# Substitutions in a nanobody designed against a DivIVA domain-containing protein

The target was a DivIVA domain-containing protein from Actinomycetes.

Target sequence: MAHTENALFTLLDPEEQGYNRDEVDEFMARARVAYDSGTGMALSEIREASFSMGSGGYDPAEVDGALDRLEDAFAAAERDRYIEQHGEDAWYELLAERAAPLRVRLERPDGKRFREPAHSSALGYRKEQVDELCRELEQYLDGENPMSVDEVRTIIFAGAHGSNGYDEAQVDAFLDRMTEIMASVG

Starting nanobody, numbered sequentially rather than by an antibody scheme: QVQLVESGGGLVQPGGSLRLSCAASGSFSRIARMGWYRQAPGEQRESVASMSLLSPPKYADSVKGRFTISRDNAKNTVALQMNSLKPEDTAVYYCHAYIYSGGDLYEYWGQGTQVTVSS

All structures and binding outcomes reported here were computed, and none was measured.

## 1. Ser55Lys

Ser55, in the nanobody's CDR2 loop, formed hydrogen bonds with the target's Arg103 and the backbone of its Leu141. The predicted effect of Ser55Lys was much weaker binding than that of the starting design, which remained the baseline.

The variant could not be placed reliably on the target. A long, positively charged lysine may have been both crowded at this site and repelled by Arg103.

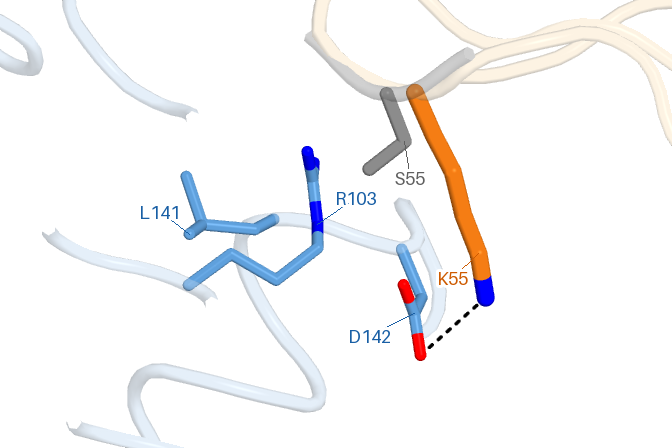
Ser55Lys near target Arg103, Leu141 and Asp142, with the old side chain in gray, the new one in orange and target residues in blue. These views use one predicted model apiece and draw its polar contacts as dashes; the text goes by what most predictions agree on, which may be fewer bonds.

## 2. Leu54Gln

The neighboring CDR2 residue, Leu54, rested against a hydrophobic patch formed by target Leu95, Leu141 and Val185. In this binder, Leu54Gln sharply reduced predicted binding and was dropped.

No dependable binding arrangement emerged. Glutamine is close to leucine in size, but its polar amide was probably costly to bury among side chains that offer no hydrogen bonds.

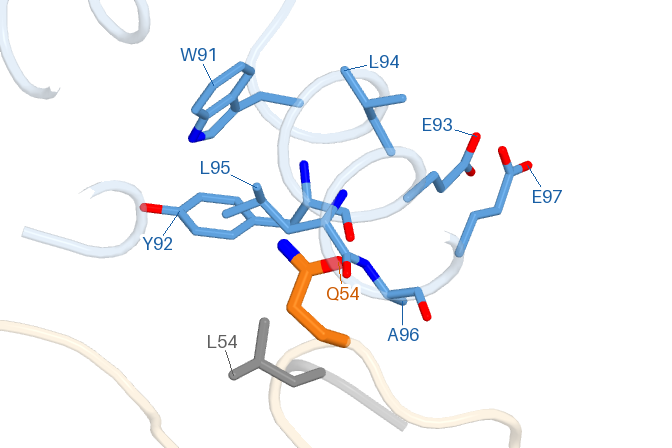
Leu54Gln, laid onto the earlier design's pose, beside the target stretch from Trp91 to Glu97.

## 3. Arg30Tyr

Arg30, in CDR1, only grazed Val185 and Gly186 at the end of the target chain. Arg30Tyr was strongly unfavorable for modelled binding, and arginine was retained.

The tyrosine lay against Val185, and the binder's Leu54 gained contact with target Ile181. These added contacts did not explain the loss, although arginine's charge or flexibility may have mattered more than its light touch suggested.

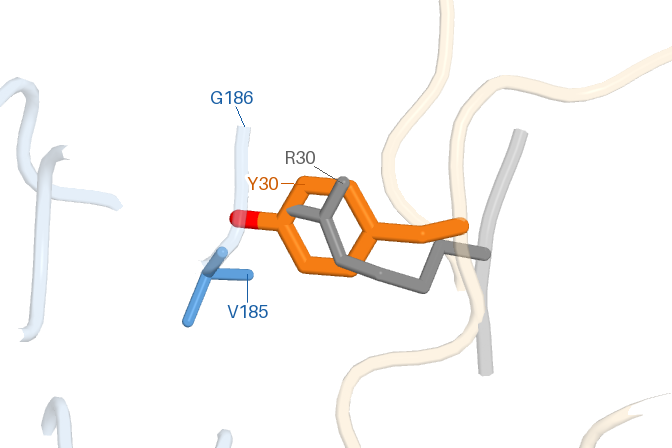
Arg30Tyr beside target Val185 and Gly186.

## 4. Ser55Ile

This step returned to Ser55 and its hydrogen bonds with target Arg103 and Leu141. Versus the baseline, Ser55Ile was predicted to bind far worse and was discarded.

As with lysine, the position of the binder was left uncertain. Because isoleucine is uncharged, repulsion could not account for both results. Excess bulk or the missing hydroxyl offered a shared explanation.

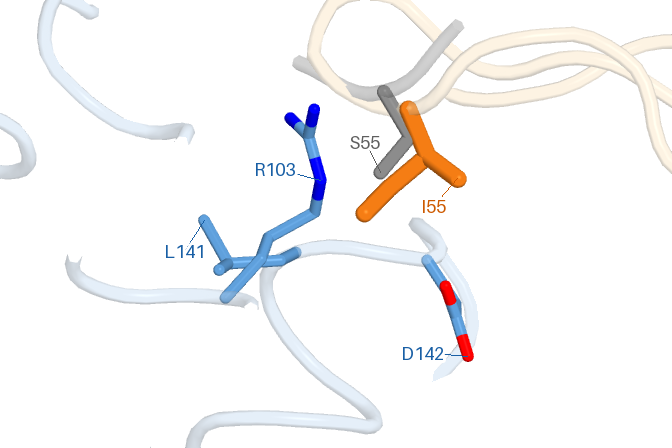
Ser55Ile near target Arg103, Leu141 and Asp142.

## 5. Leu54Phe

Leu54, which contacted target Leu95, Leu141 and Val185, was next replaced with an aromatic residue. Against the baseline, Leu54Phe lost heavily on predicted binding and was not kept.

The modelling gave no trustworthy complex. Hydrophobicity alone was evidently insufficient, perhaps because a broad, rigid ring could not fit the space that leucine occupied.

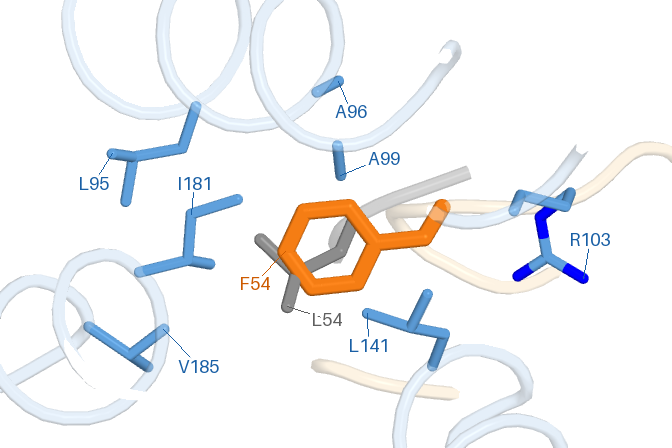
Leu54Phe among target residues including Leu95, Leu141, Ile181 and Val185.

## 6. Leu54Ile

Here Leu54 was exchanged for its isomer at the same patch of target Leu95, Leu141 and Val185. The computed effect of Leu54Ile was weaker binding, though the loss was smaller than with glutamine or phenylalanine. Leucine stayed.

Isoleucine reached the same target residues, so the contacts did not explain the difference. It branches closer to the backbone than leucine and may have fitted the patch less closely.

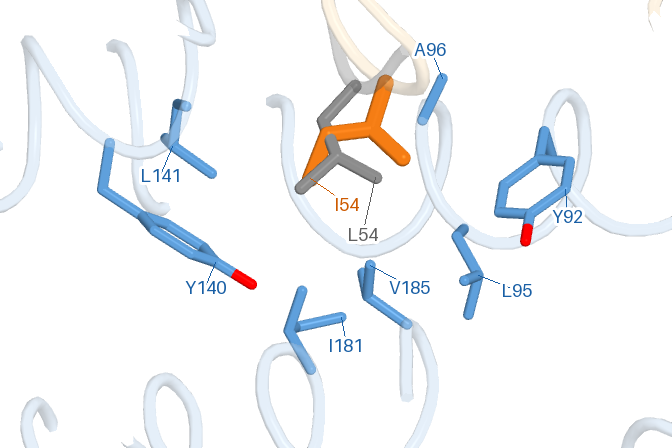
Leu54Ile among target residues including Leu95, Tyr140, Leu141 and Val185.

## 7. Tyr100Leu

Tyr100, in CDR3, leaned against Pro146 in a loop of the target. In this binder, Tyr100Leu boosted predicted binding, and the variant became the baseline.

The leucine only brushed Pro146, so added contact was not the evident cause. A smaller side chain may have let CDR3 settle more comfortably against the target loop.

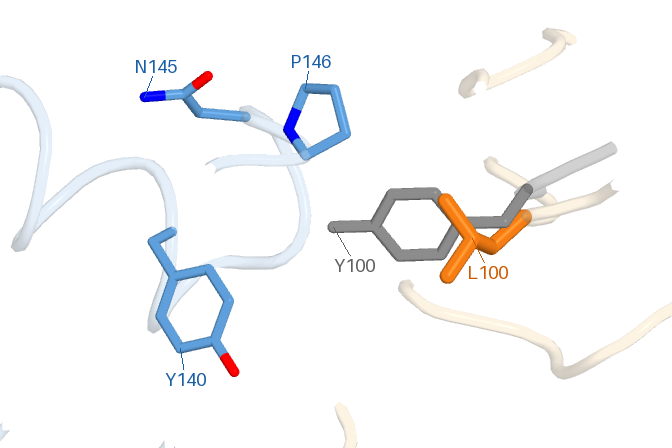
Tyr100Leu near target Tyr140, Asn145 and Pro146.

## 8. Tyr98His

Tyr98, also in CDR3, lay against target Glu144. Tyr98His was favorable for modelled binding and was carried forward with Tyr100Leu.

The histidine formed a hydrogen bond to the backbone of target Gly143. Elsewhere, framework residue Asn73 gained contact with target Glu88, and CDR3 residue Leu105 settled against target Asn145. A compact polar ring probably suited this acidic loop and its accessible backbone better than tyrosine had.

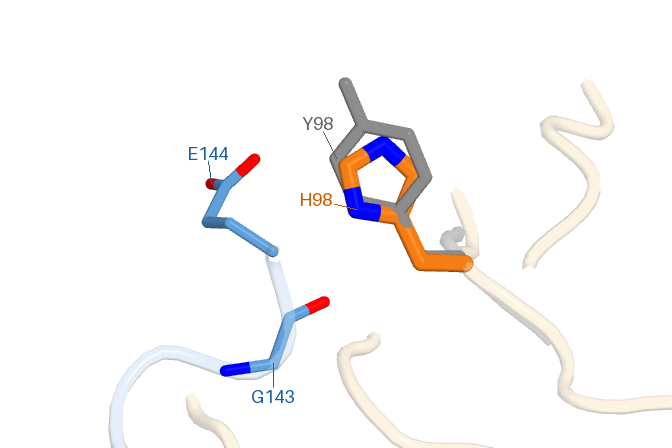
Tyr98His beside target Gly143 and Glu144.

## 9. Arg30Pro

In the updated baseline, Arg30 lay against target Val185 and formed a hydrogen bond with the backbone of Gly186. Versus that design, Arg30Pro was expected to bind much worse and was rejected.

Proline lost those interactions and made only faint contact with target Glu88 and Tyr92. The binder's His98 gained contact with Glu144, while its Leu54 lost a contact it now had with Tyr140. Proline probably lacked the reach to engage the end of the target chain, and it may also have distorted CDR1.

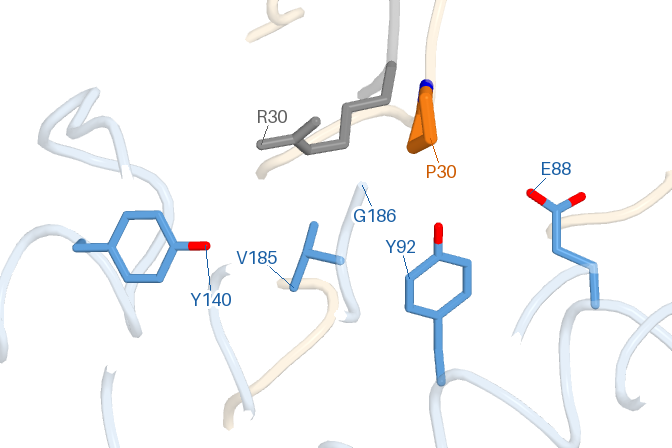
Arg30Pro with target Glu88, Tyr92, Tyr140, Val185 and Gly186.

## 10. Asp104Glu

Asp104, in CDR3, made only marginal contact with target Pro146. Against the baseline, Asp104Glu roughly tied on predicted binding, and aspartate was kept.

The glutamate had no consistent partner on the target. Lengthening a peripheral side chain while preserving its charge apparently changed little.

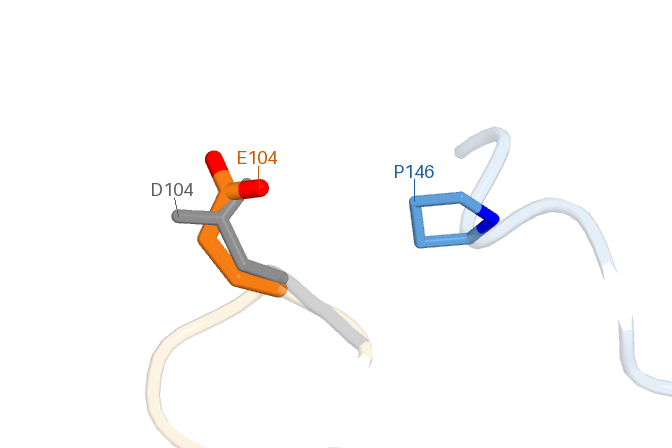
Asp104Glu near target Pro146.

## 11. Ser55Ala

This substitution removed the hydroxyl of Ser55, the residue hydrogen-bonded to target Arg103 and Leu141. The predicted effect of Ser55Ala was binding neither clearly stronger nor weaker, so the baseline stood.

Alanine lost the hydrogen bonds and sat loosely beside Arg103, Leu141 and Asp142. The binder's Leu100 moved against Pro146, and its Lys58 was no longer close to the like-charged Arg103, which may have offered some compensation. The result suggested that lysine and isoleucine had suffered more from their bulk than from lacking a hydroxyl.

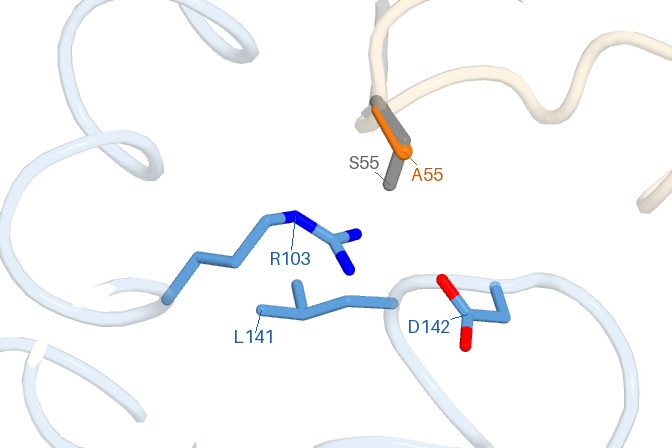
Ser55Ala near target Arg103, Leu141 and Asp142.

## 12. His98Lys

His98 formed a hydrogen bond with the backbone of target Gly143. In this binder, His98Lys did not appreciably alter computed binding and was not adopted.

The lysine instead lay along Glu144 and formed a salt bridge with it, while the binder's Leu54 lost contact with Tyr140. One polar interaction appeared to substitute for another, indicating that the target loop could be engaged through either its backbone or its negative charge.

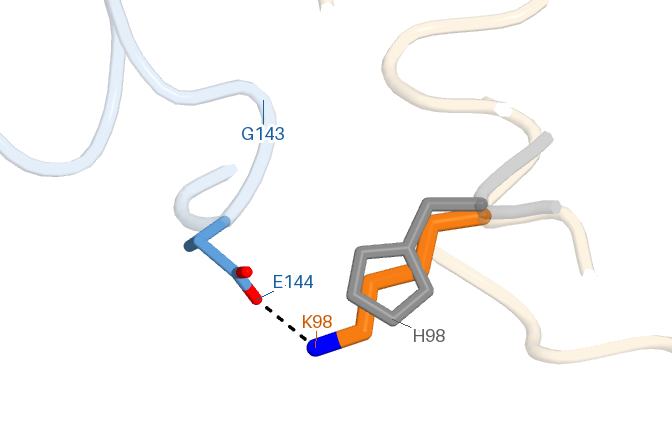
His98Lys beside target Gly143 and Glu144.

## 13. Ser55Thr

Ser55Thr added a methyl group to the serine that hydrogen-bonded with target Arg103 and Leu141. The substitution was about neutral for predicted binding, and serine was retained.

Threonine rested against the same residues without forming the hydrogen bonds. Together with alanine, it supported the inference that this site required a small side chain more than a particular polar interaction.

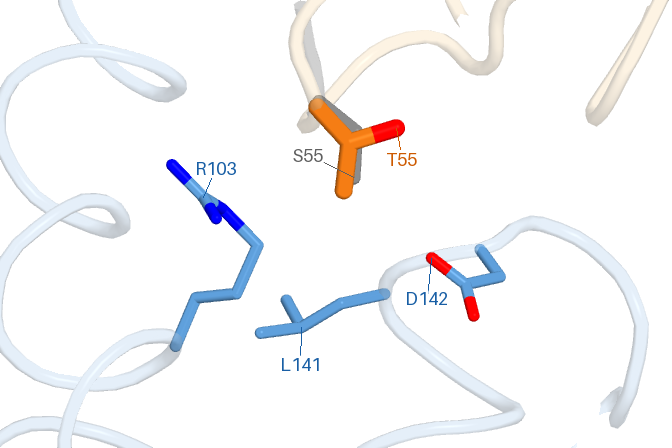
Ser55Thr near target Arg103, Leu141 and Asp142.

## 14. Leu105Asn

Leu105, in CDR3, stretched across target Glu144, Asn145 and Pro146. Versus the baseline, Leu105Asn bound far worse in the prediction and was set aside.

Asparagine kept only the contact with Pro146. Although this loop is largely polar, leucine probably covered its proline ring and side-chain carbons in a way that a polar amide could not.

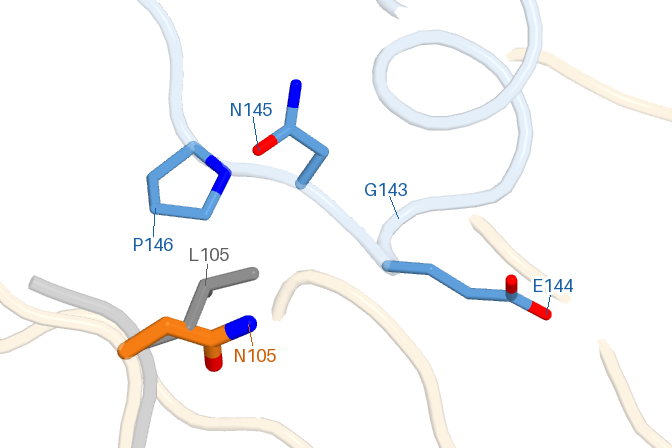
Leu105Asn beside the target loop from Gly143 to Pro146.

## 15. Ser52Pro

Ser52, in CDR2, touched target Asp142 and formed a hydrogen bond with the backbone of Leu141. Against the baseline, Ser52Pro won on predicted binding and joined Tyr100Leu and Tyr98His in the new baseline.

Proline kept the Asp142 contact but gave up the hydrogen bond, while the binder's His98 gained one with Glu144. That new bond may have contributed. Proline's restricted backbone may also have held CDR2 in a shape that presented Leu54 well.

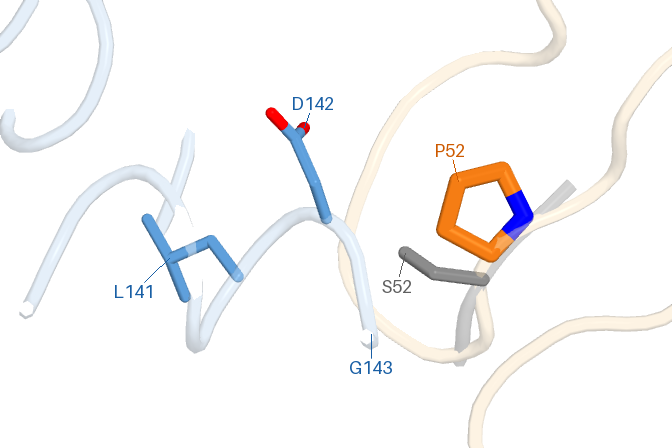
Ser52Pro beside target Leu141, Asp142 and Gly143.

## 16. Asp104Glu

Asp104Glu was tried again in the baseline containing Pro52, where Asp104 had no persistent contact with the target. Its expected effect was binding about as strong as before, and it was not carried forward.

The glutamate just reached target Pro146. As in step 10, the position appeared too peripheral for the length of an acidic side chain to matter.

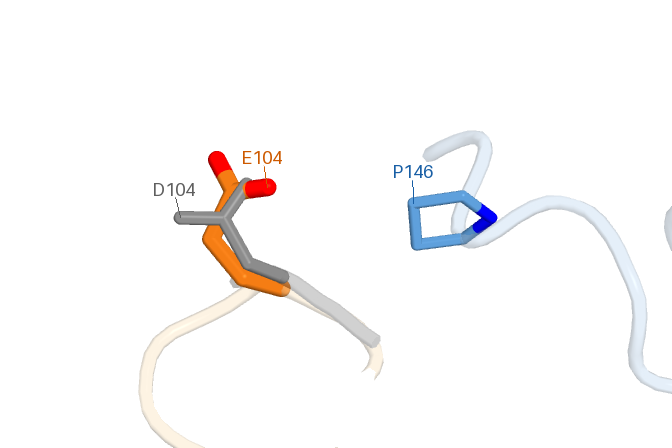
Asp104Glu near target Pro146.

## 17. Arg30Phe

Arg30 still contacted target Val185 and hydrogen-bonded to the backbone of Gly186. In this binder, Arg30Phe reduced modelled binding, leaving the baseline unchanged.

Phenylalanine preserved the Val185 contact but could not supply the hydrogen bond. The binder's Leu54 also lost contact with Tyr140, and its His98 lost the hydrogen bond to Glu144. Taken with tyrosine and proline, this suggested that the site favored a long, flexible, positively charged side chain over a ring.

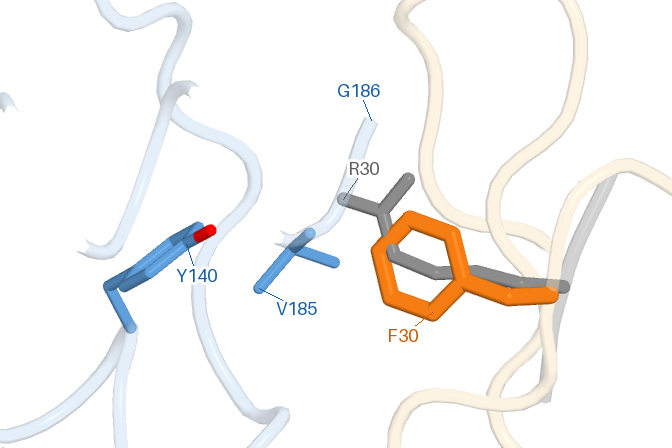
Arg30Phe with target Tyr140, Val185 and Gly186.

## Final design

The best design was that of step 15, carrying Ser52Pro + Tyr98His + Tyr100Leu. It was predicted to bind far better than the starting nanobody, and its interface was modelled with confidence.

Final sequence: QVQLVESGGGLVQPGGSLRLSCAASGSFSRIARMGWYRQAPGEQRESVASMPLLSPPKYADSVKGRFTISRDNAKNTVALQMNSLKPEDTAVYYCHAHILSGGDLYEYWGQGTQVTVSS

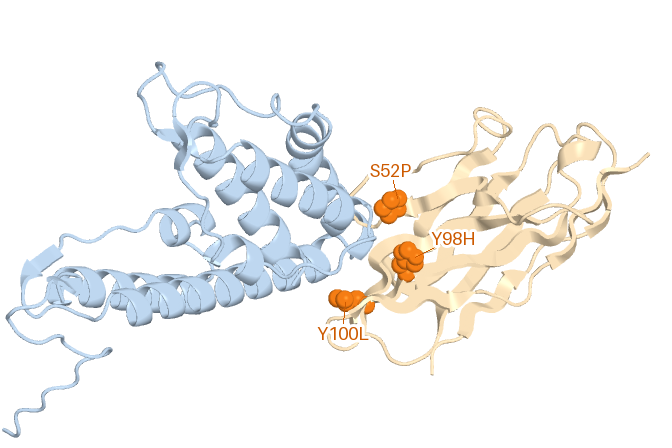
The final complex, with the target in pale blue, the binder in pale orange and the side chains that differ from the start as orange spheres.

## What the predictions favored against this target

In CDR2, the predictions favored leucine at position 54, seated against target Tyr140, Leu141 and Val185 in the final complex. Polar, aromatic and even isomeric replacements all fared worse. Position 55, beside target Arg103, called for a small residue: serine, alanine and threonine were comparable, whereas lysine and isoleucine were poorly tolerated. At position 52, proline was preferred to serine.

In CDR3, which engaged the target loop from Gly143 to Pro146, the predictions favored leucine over asparagine at position 105 and leucine over tyrosine at position 100. Position 98 suited a hydrogen-bond donor such as histidine, or equally a lysine paired with target Glu144, better than it suited tyrosine. Position 104 accepted either acidic residue.

In CDR1, arginine was favored at position 30, facing target Val185 and Gly186. The final interface also included salt bridges from binder Arg33 to target Glu144 and from Lys58 to Asp142, contact between Leu53 and target Tyr92, and hydrogen bonds from framework Asn73 and Ala74 to target Asp89 and Glu88, respectively. These binder positions were never varied, so their importance was untested.

Overall, the predictions favored keeping Arg30, Leu54 and Leu105 while avoiding rings at positions 30 and 54, bulk at position 55, and polar amides in place of either leucine.